# A Nanobody Against a Bacterial DUF45 Protein

A tryptophan in one of the target's loops marked this binding site, which extended across neighbouring helices to further aromatic and charged side chains. The target was a bacterial DUF45 domain-containing protein, and the binder was a 116-residue nanobody.

Target sequence: MLQSLLKTEIIRLLPKWEKITDLHPTSWQTKYMTFRWGTCNTKIGKIWFNVQLAKRTPECLEYVILHELIHLIEKSHNERFVSFMDKYMPMWR

Starting nanobody: EVKLVESGGGLVQPGGSLRLSCAASGSSSFLWMMGWYRQTPGKQRDLVADILGFGAATYGDSVKGRFTISRDNTKNTVYLQMNSLKPEDTAVYYCYGIDLSQTHYWGQGTQVTVSS

The predicted pose of the binder on its target:
Amino acid sequence: MLQSLLKTEIIRLLPKWEKITDLHPTSWQTKYMTFRWGTCNTKIGKIWFNVQLAKRTPECLEYVILHELIHLIEKSHNERFVSFMDKYMPMWR
Amino acid sequence: EVKLVESGGGLVQPGGSLRLSCAASGSSSFLWMMGWYRQTPGKQRDLVADILGFGAATYGDSVKGRFTISRDNTKNTVYLQMNSLKPEDTAVYYCYGIDLSQTHYWGQGTQVTVSS
Repeated sequence: MLQSLLKTEIIRLLPKWEKITDLHPTSWQTKYMTFRWGTCNTKIGKIWFNVQLAKRTPECLEYVILHELIHLIEKSHNERFVSFMDKYMPMWR
Repeated sequence: EVKLVESGGGLVQPGGSLRLSCAASGSSSFLWMMGWYRQTPGKQRDLVADILGFGAATYGDSVKGRFTISRDNTKNTVYLQMNSLKPEDTAVYYCYGIDLSQTHYWGQGTQVTVSS
């Protein structure tokens, strides 16, 4: 139920951010994670979303979507990563 | 290293109010999510509320309508206004925050006791 609702929201919101950024994962899935809201396997382009996002706002999901999409072109949380966050979601900070 | 310091806990009668504050200090990246969990002895920490940098907030079901979370990003501080307090709100309240790298930071906790 919660995972199904979350997948529906990802299907709705992920294409929006793919269009904004022109970044495209090869696949995505949901799973329970204790310490992360999302992860990106940059070698294969797969994004994992924490099922706990179903209990948070859509804005939280959008933040995580963008965060993991940027990892497709920047692995580290360096100045370049931050510049992409500032560009695509200026209200994030 | 980020340090979170809570204040504002204490003893209050049922129906009363308290305001918790939690200030983040140290050199670190921005905490995009800040919030509060609470814990009673022998139980897991439960979400009370959290809030994103731009103000979107989530509340636990048992506190909706009675508690309000807010943040002041210029002071790196999150606040929890607790109104209409009940004995079941008695717990240790922990501030937490999450940075860009998804590192979680936890405060030491502040005791809130609601008792006549």

Every structure and binding verdict here came from computation, with nothing measured experimentally. Residues were numbered sequentially along each chain, without an antibody numbering scheme. Each step changed the parent sequence, meaning the best design up to that point.

## Step 1: Positions 52 and 100

Changing L to F at position 52 and L to N at position 100 was likely a major setback. In the parent, L52 of CDR2 lay against target E59 and C60. L100 of CDR3 nestled among target H77, F81 and W92, with backbone hydrogen bonds to H67 and H77. The variant could not be placed reliably on the target. Crowding at 52 or a polar amide among aromatic rings could each have been responsible.

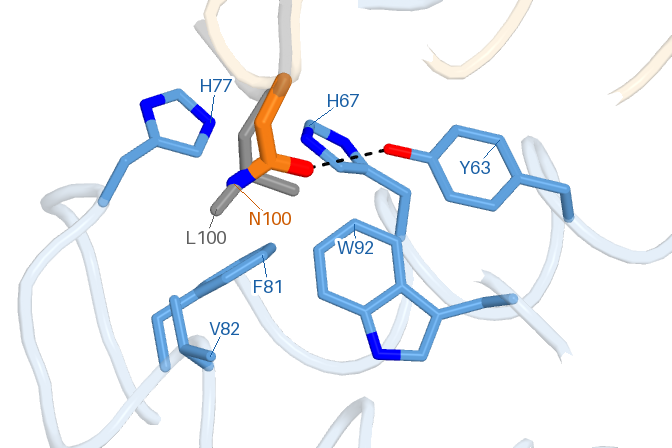
L to N at position 100, with the old side chain gray, the new one orange, and target residues including H77, F81 and W92 blue. Each close-up shows one of several predicted models, with close polar atoms joined by dashes; the discussion ignores those that don't recur across predictions.

## Step 2: Position 101

For S to R at position 101, the call on predicted binding was flat. This CDR3 serine touched and hydrogen-bonded to target H77. Arginine kept the contact without the bond, suggesting that the hydroxyl was dispensable. The parent was retained.

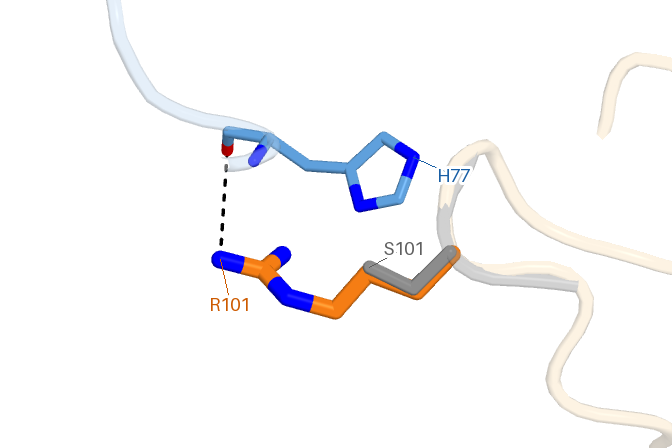
S to R at position 101, beside target H77.

## Step 3: Position 33

Compared with the parent sequence, M to F at position 33 was predicted to reduce affinity sharply. M33 of CDR1 rested against the loop tryptophan, target W37, whereas the variant had no dependable bound arrangement. A flexible methionine may have fitted a space that a rigid ring could not.

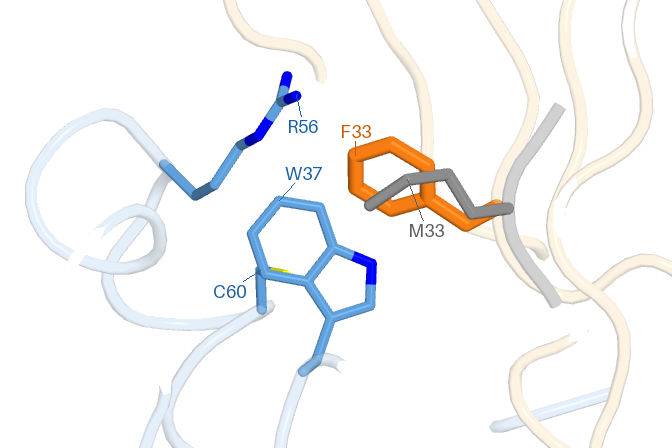
M to F at position 33, near target W37, R56 and C60.

## Step 4: Position 100

L to R at position 100 rendered the binder far less potent in the prediction. Leucine's fit against target H77, F81 and W92 gave way to an uncertain placement of the whole nanobody. Burying a long, charged side chain among these rings was probably costly.

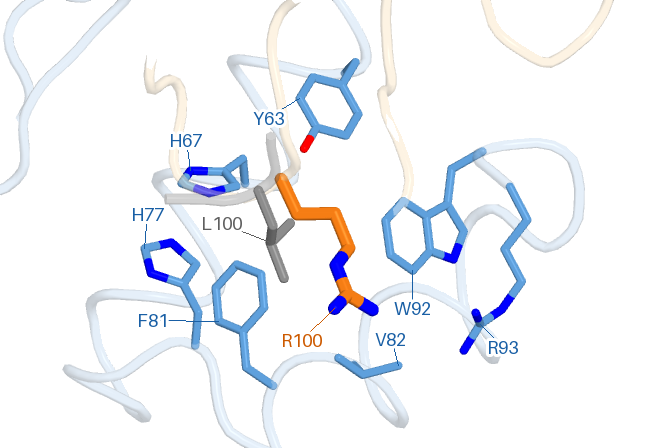
L to R at position 100, among target H67, H77, F81 and W92.

## Step 5: Positions 100 and 101

L to I at position 100, together with S to R at position 101, was likely an improvement. Isoleucine kept leucine's partners and backbone hydrogen bonds, while arginine again touched target H77 without serine's bond. Since arginine alone had been neutral, the gain probably came from isoleucine or the pairing, although the contacts did not explain it. Both changes were carried forward.

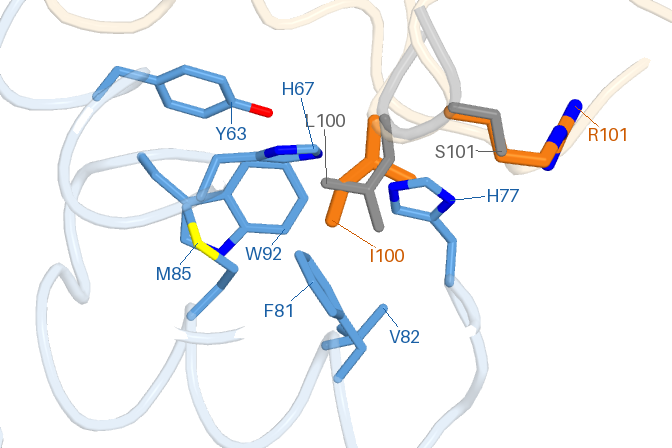
L to I at position 100 and S to R at position 101, near target H77, F81 and W92.

## Step 6: Position 32

The call for W to Y at position 32 was that predicted binding fell steeply. In the parent, this CDR1 tryptophan spanned target W37, C60, Y63 and W92. With tyrosine, no credible complex emerged. A single ring apparently could not replace the broad indole surface.

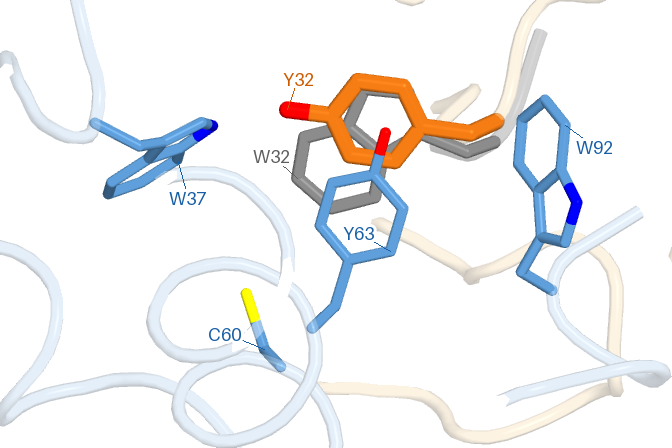
W to Y at position 32, among target W37, C60, Y63 and W92.

## Step 7: Position 54

Relative to the parent sequence, F to W at position 54 was predicted to enhance affinity. The CDR2 phenylalanine had leaned on target E59, whereas tryptophan reached Y63, M91 and W92. That aromatic and sulfur-containing patch plausibly suited a large ring system better than the glutamate did. This variant became the parent.

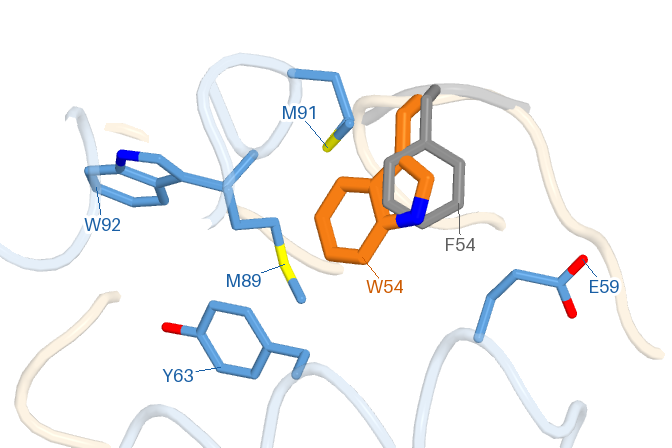
F to W at position 54, near target E59, Y63, M91 and W92.

## Step 8: Positions 32 and 52

W to F at position 32, with L to M at position 52, left the binder much less potent as modelled. Phenylalanine still touched target Y63, but lost tryptophan's hydrogen bond to it and its contacts with W37 and C60. Methionine kept target C60 and exchanged E59 for Y63, while binder A56 slipped away from T57 and E59. The smaller ring at 32 was a plausible cause, though the changes were not separated.

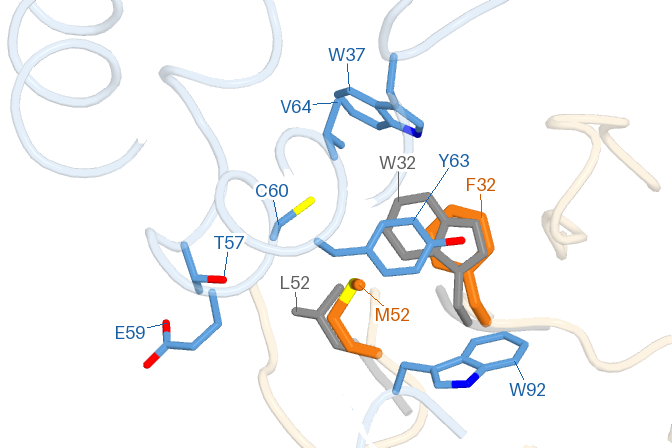
W to F at position 32 and L to M at position 52, near target W37, E59, C60 and Y63.

## Step 9: Positions 30 and 54

F to A at position 30, with W to F at position 54, was likely a large setback. Alanine in CDR1 still met target W92 and R93, but offered much less surface. Phenylalanine at 54 kept target M91 and traded Y63 and W92 for E59, and binder M33 lost target W37. Undoing the gain of step 7 probably contributed, leaving alanine's share unknown.

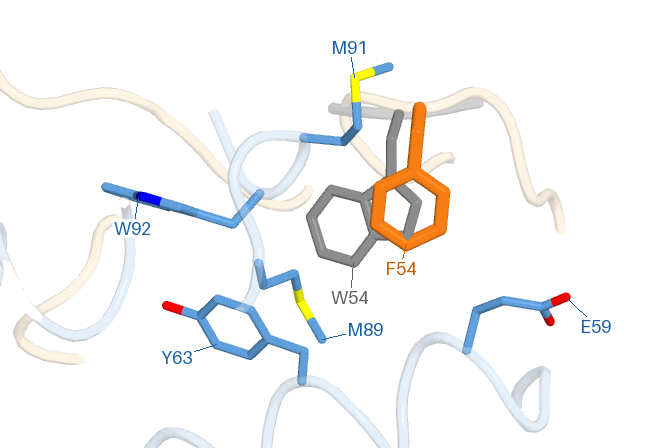
W to F at position 54, beside target E59, Y63, M91 and W92.

## Step 10: Positions 58 and 96

For T to L at position 58 and Y to F at position 96, the computed call was that binding went down. Leucine in CDR2 touched target R56 as threonine had. Y96 of CDR3 had only grazed that arginine, and phenylalanine made no consistent contact. Binder M33 lost target W37, and binder D50 no longer sat as snugly against R56. Removing hydroxyls near a charged residue may have hurt, but neither change was tested alone.

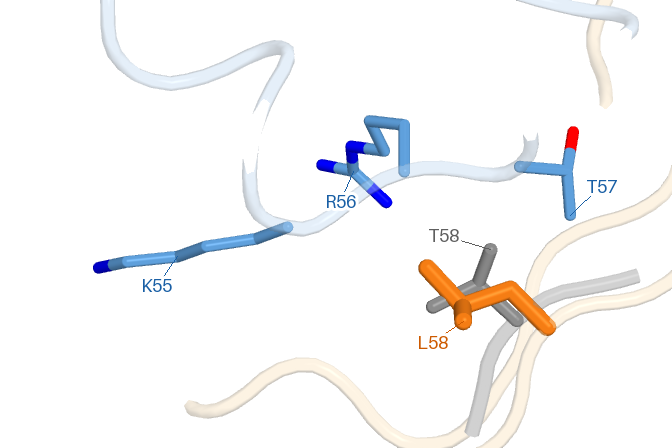
T to L at position 58, near target K55, R56 and T57.

## Step 11: Position 101

Against the parent sequence, R to P at position 101 was predicted to reduce affinity greatly. Proline still touched target H77, but the backbone hydrogen bond from neighbouring I100 to H77 disappeared. Since serine and arginine were both tolerated, proline's restricted backbone had probably distorted the loop.

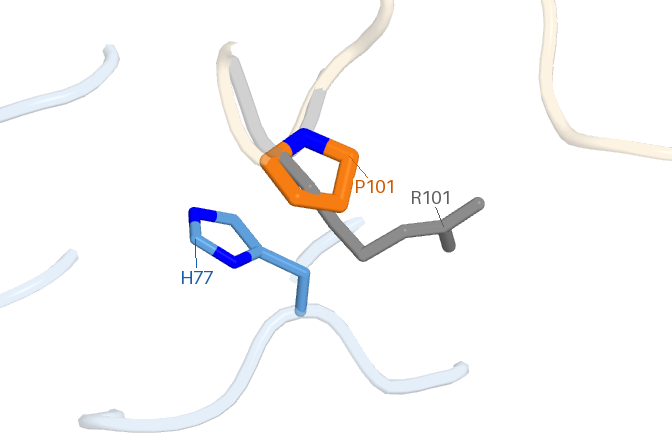
R to P at position 101, beside target H77.

## Step 12: Position 30

F to Y at position 30 made the binder neither more nor less potent in the prediction. Tyrosine kept the contacts with target W92 and R93 and added a hydrogen bond to the W92 backbone. That bond may only have repaid the cost of taking the hydroxyl out of water. Phenylalanine stayed.

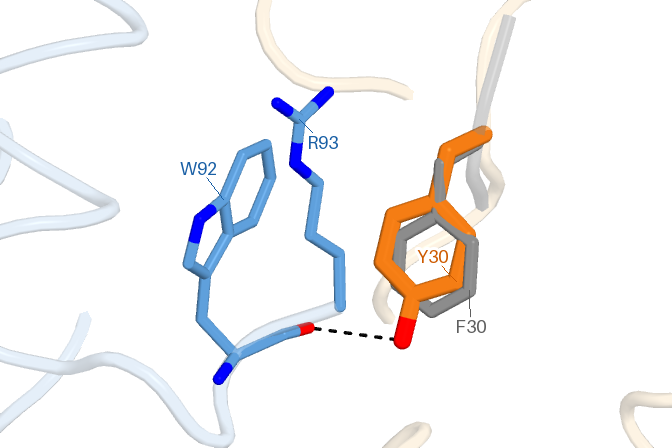
F to Y at position 30, beside target W92 and R93.

## Step 13: Position 98

I to T at position 98 was likely an improvement. This CDR3 isoleucine had pressed against target W37, which threonine only brushed. However, binder Y96 gained a hydrogen bond to W37, and binder Q102 gained contact with target H67 and a hydrogen bond to E68. Binder D50 lost some close contact with target R56. The smaller residue may have let CDR3 settle into better polar pairings, and it was carried forward.

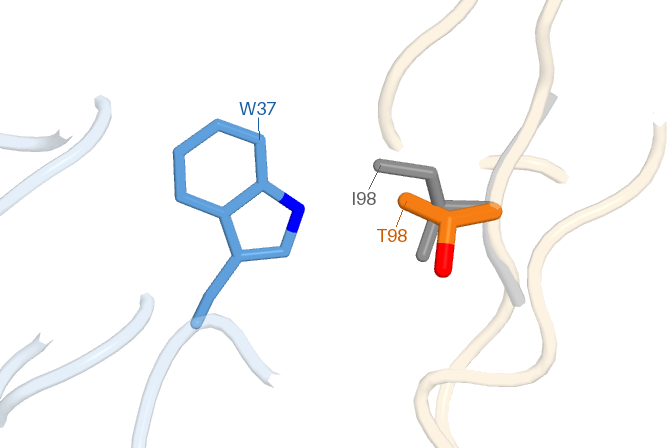
I to T at position 98, beside target W37.

## Step 14: Positions 54 and 56

The call for W to L at position 54 and A to K at position 56 was lower predicted binding. Leucine gave up target Y63 and W92 and scarcely reached M91. Lysine in CDR2 kept alanine's contact with target E59 but lost T57, and formed no salt bridge. Losing the indole was a plausible cause, though lysine may have contributed.

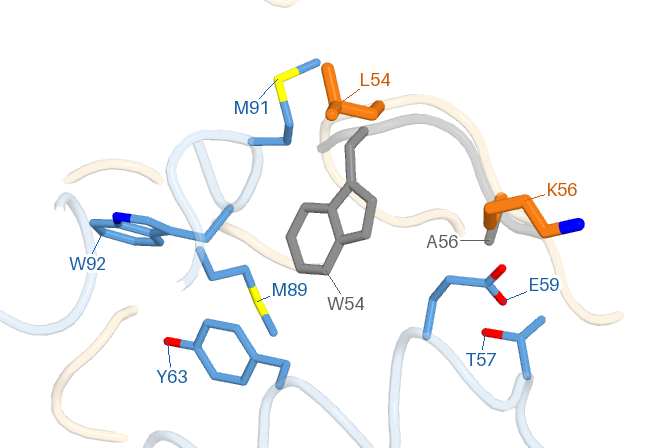
W to L at position 54 and A to K at position 56, near target T57, E59, Y63, M91 and W92.

## Step 15: Position 100

Compared with the parent sequence, I to F at position 100 was predicted to reduce affinity. Phenylalanine kept all of isoleucine's interactions and also reached target V82, while binder R101 gained a hydrogen bond to the H77 backbone. These contacts did not account for the decline, although the ring may have been too bulky for a comfortable fit.

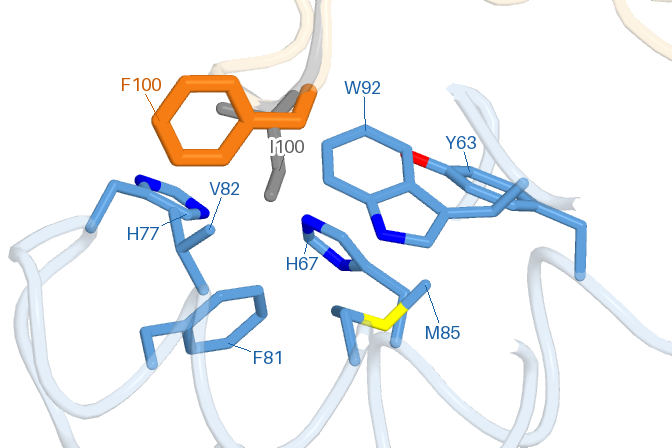
I to F at position 100, among target H77, F81, V82 and W92.

## Step 16: Position 52

L to S at position 52 rendered the binder far less potent as computed. Serine lost target E59 and hardly touched C60. Binder W32 lost its hydrogen bond to target Y63, and binder M33 and A56 lost their contacts with W37 and E59, respectively. New contacts, including a hydrogen bond from binder T98 to target W37, did not compensate. Leucine's shape appeared to hold the surrounding interface in register.

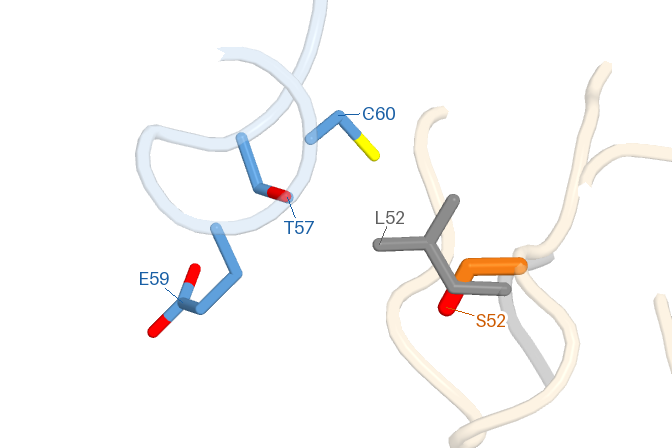
L to S at position 52, near target T57, E59 and C60.

## Step 17: Position 100

I to V at position 100 was likely a wash. Valine preserved the contacts with target H77, F81 and W92 and the backbone hydrogen bonds to H67 and H77. A compact, beta-branched hydrocarbon seemed sufficient, and isoleucine remained in the parent.

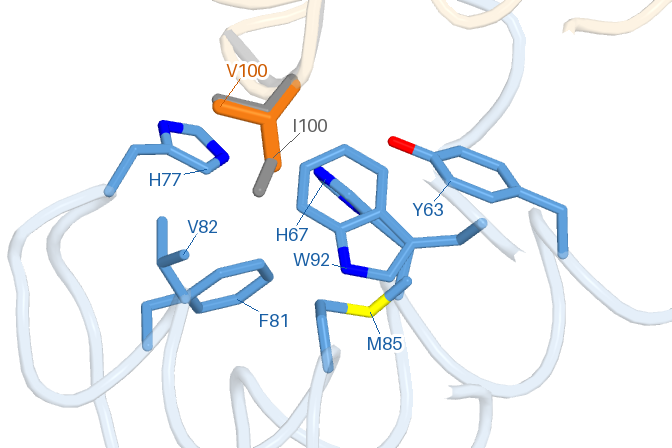
I to V at position 100, among target H67, H77, F81 and W92.

## Step 18: Positions 52 and 102

For L to T at position 52 and Q to D at position 102, the call was a steep drop in predicted binding. Threonine lost leucine's hold on target E59 and C60. In CDR3, the shorter aspartate still touched target R36 and bonded to the W37 backbone, but no longer reached G38, H67 or E68. Binder Y96 also lost its bond to W37. A small polar residue at 52 and an acid near target E68 could each have done harm.

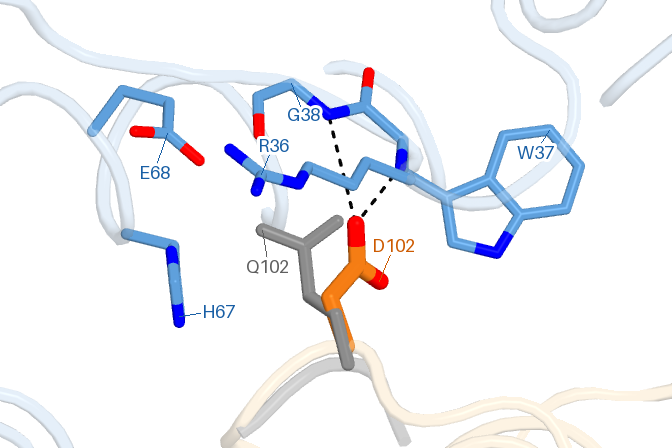
Q to D at position 102, near target R36, W37, G38, H67 and E68.

## The resulting design

The best design was that of step 13. It carried F to W at position 54, I to T at position 98, L to I at position 100 and S to R at position 101. It was predicted to bind far better than the starting nanobody, with a confidently modelled interface.

Final nanobody: EVKLVESGGGLVQPGGSLRLSCAASGSSSFLWMMGWYRQTPGKQRDLVADILGWGAATYGDSVKGRFTISRDNTKNTVYLQMNSLKPEDTAVYYCYGTDIRQTHYWGQGTQVTVSS

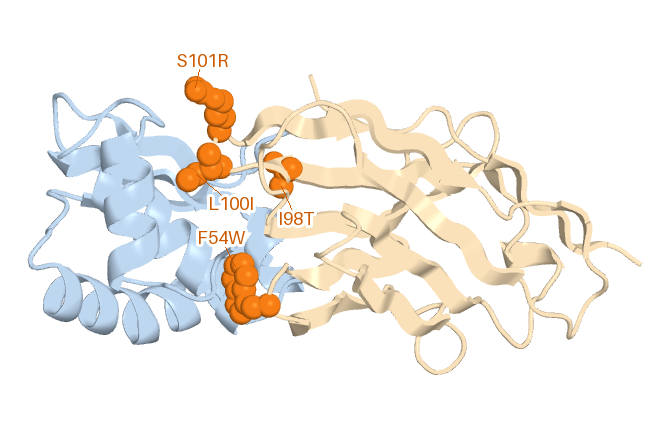
The final complex, with the target pale blue, the binder pale orange and the side chains that differ from the start as orange spheres.

## What the target asked of a binder

The predictions favored tryptophan at binder position 32, across target W37, C60 and Y63, and at 54, against Y63, M91 and W92. Between these rings, leucine at 52 was preferred beside target E59 and C60, as was methionine at 33 beside W37. Either phenylalanine or tyrosine served at 30.

In CDR3, they favored isoleucine or valine at 100, with its backbone bonded to target H67 and H77. Position 101 accepted serine or arginine. Threonine at 98 accompanied hydrogen bonds from binder Y96 to target W37 and from binder Q102 to target E68. Binder Y37 and D50 held target R56 through a hydrogen bond and a salt bridge, though neither was varied.

The predictions weighed against smaller rings at 32 or 54, phenylalanine at 33 or 100, arginine at 100, serine at 52 and proline at 101. An added contact was not enough by itself, and the favored side chains appeared to be those that fitted their space while preserving their neighbours' hydrogen bonds.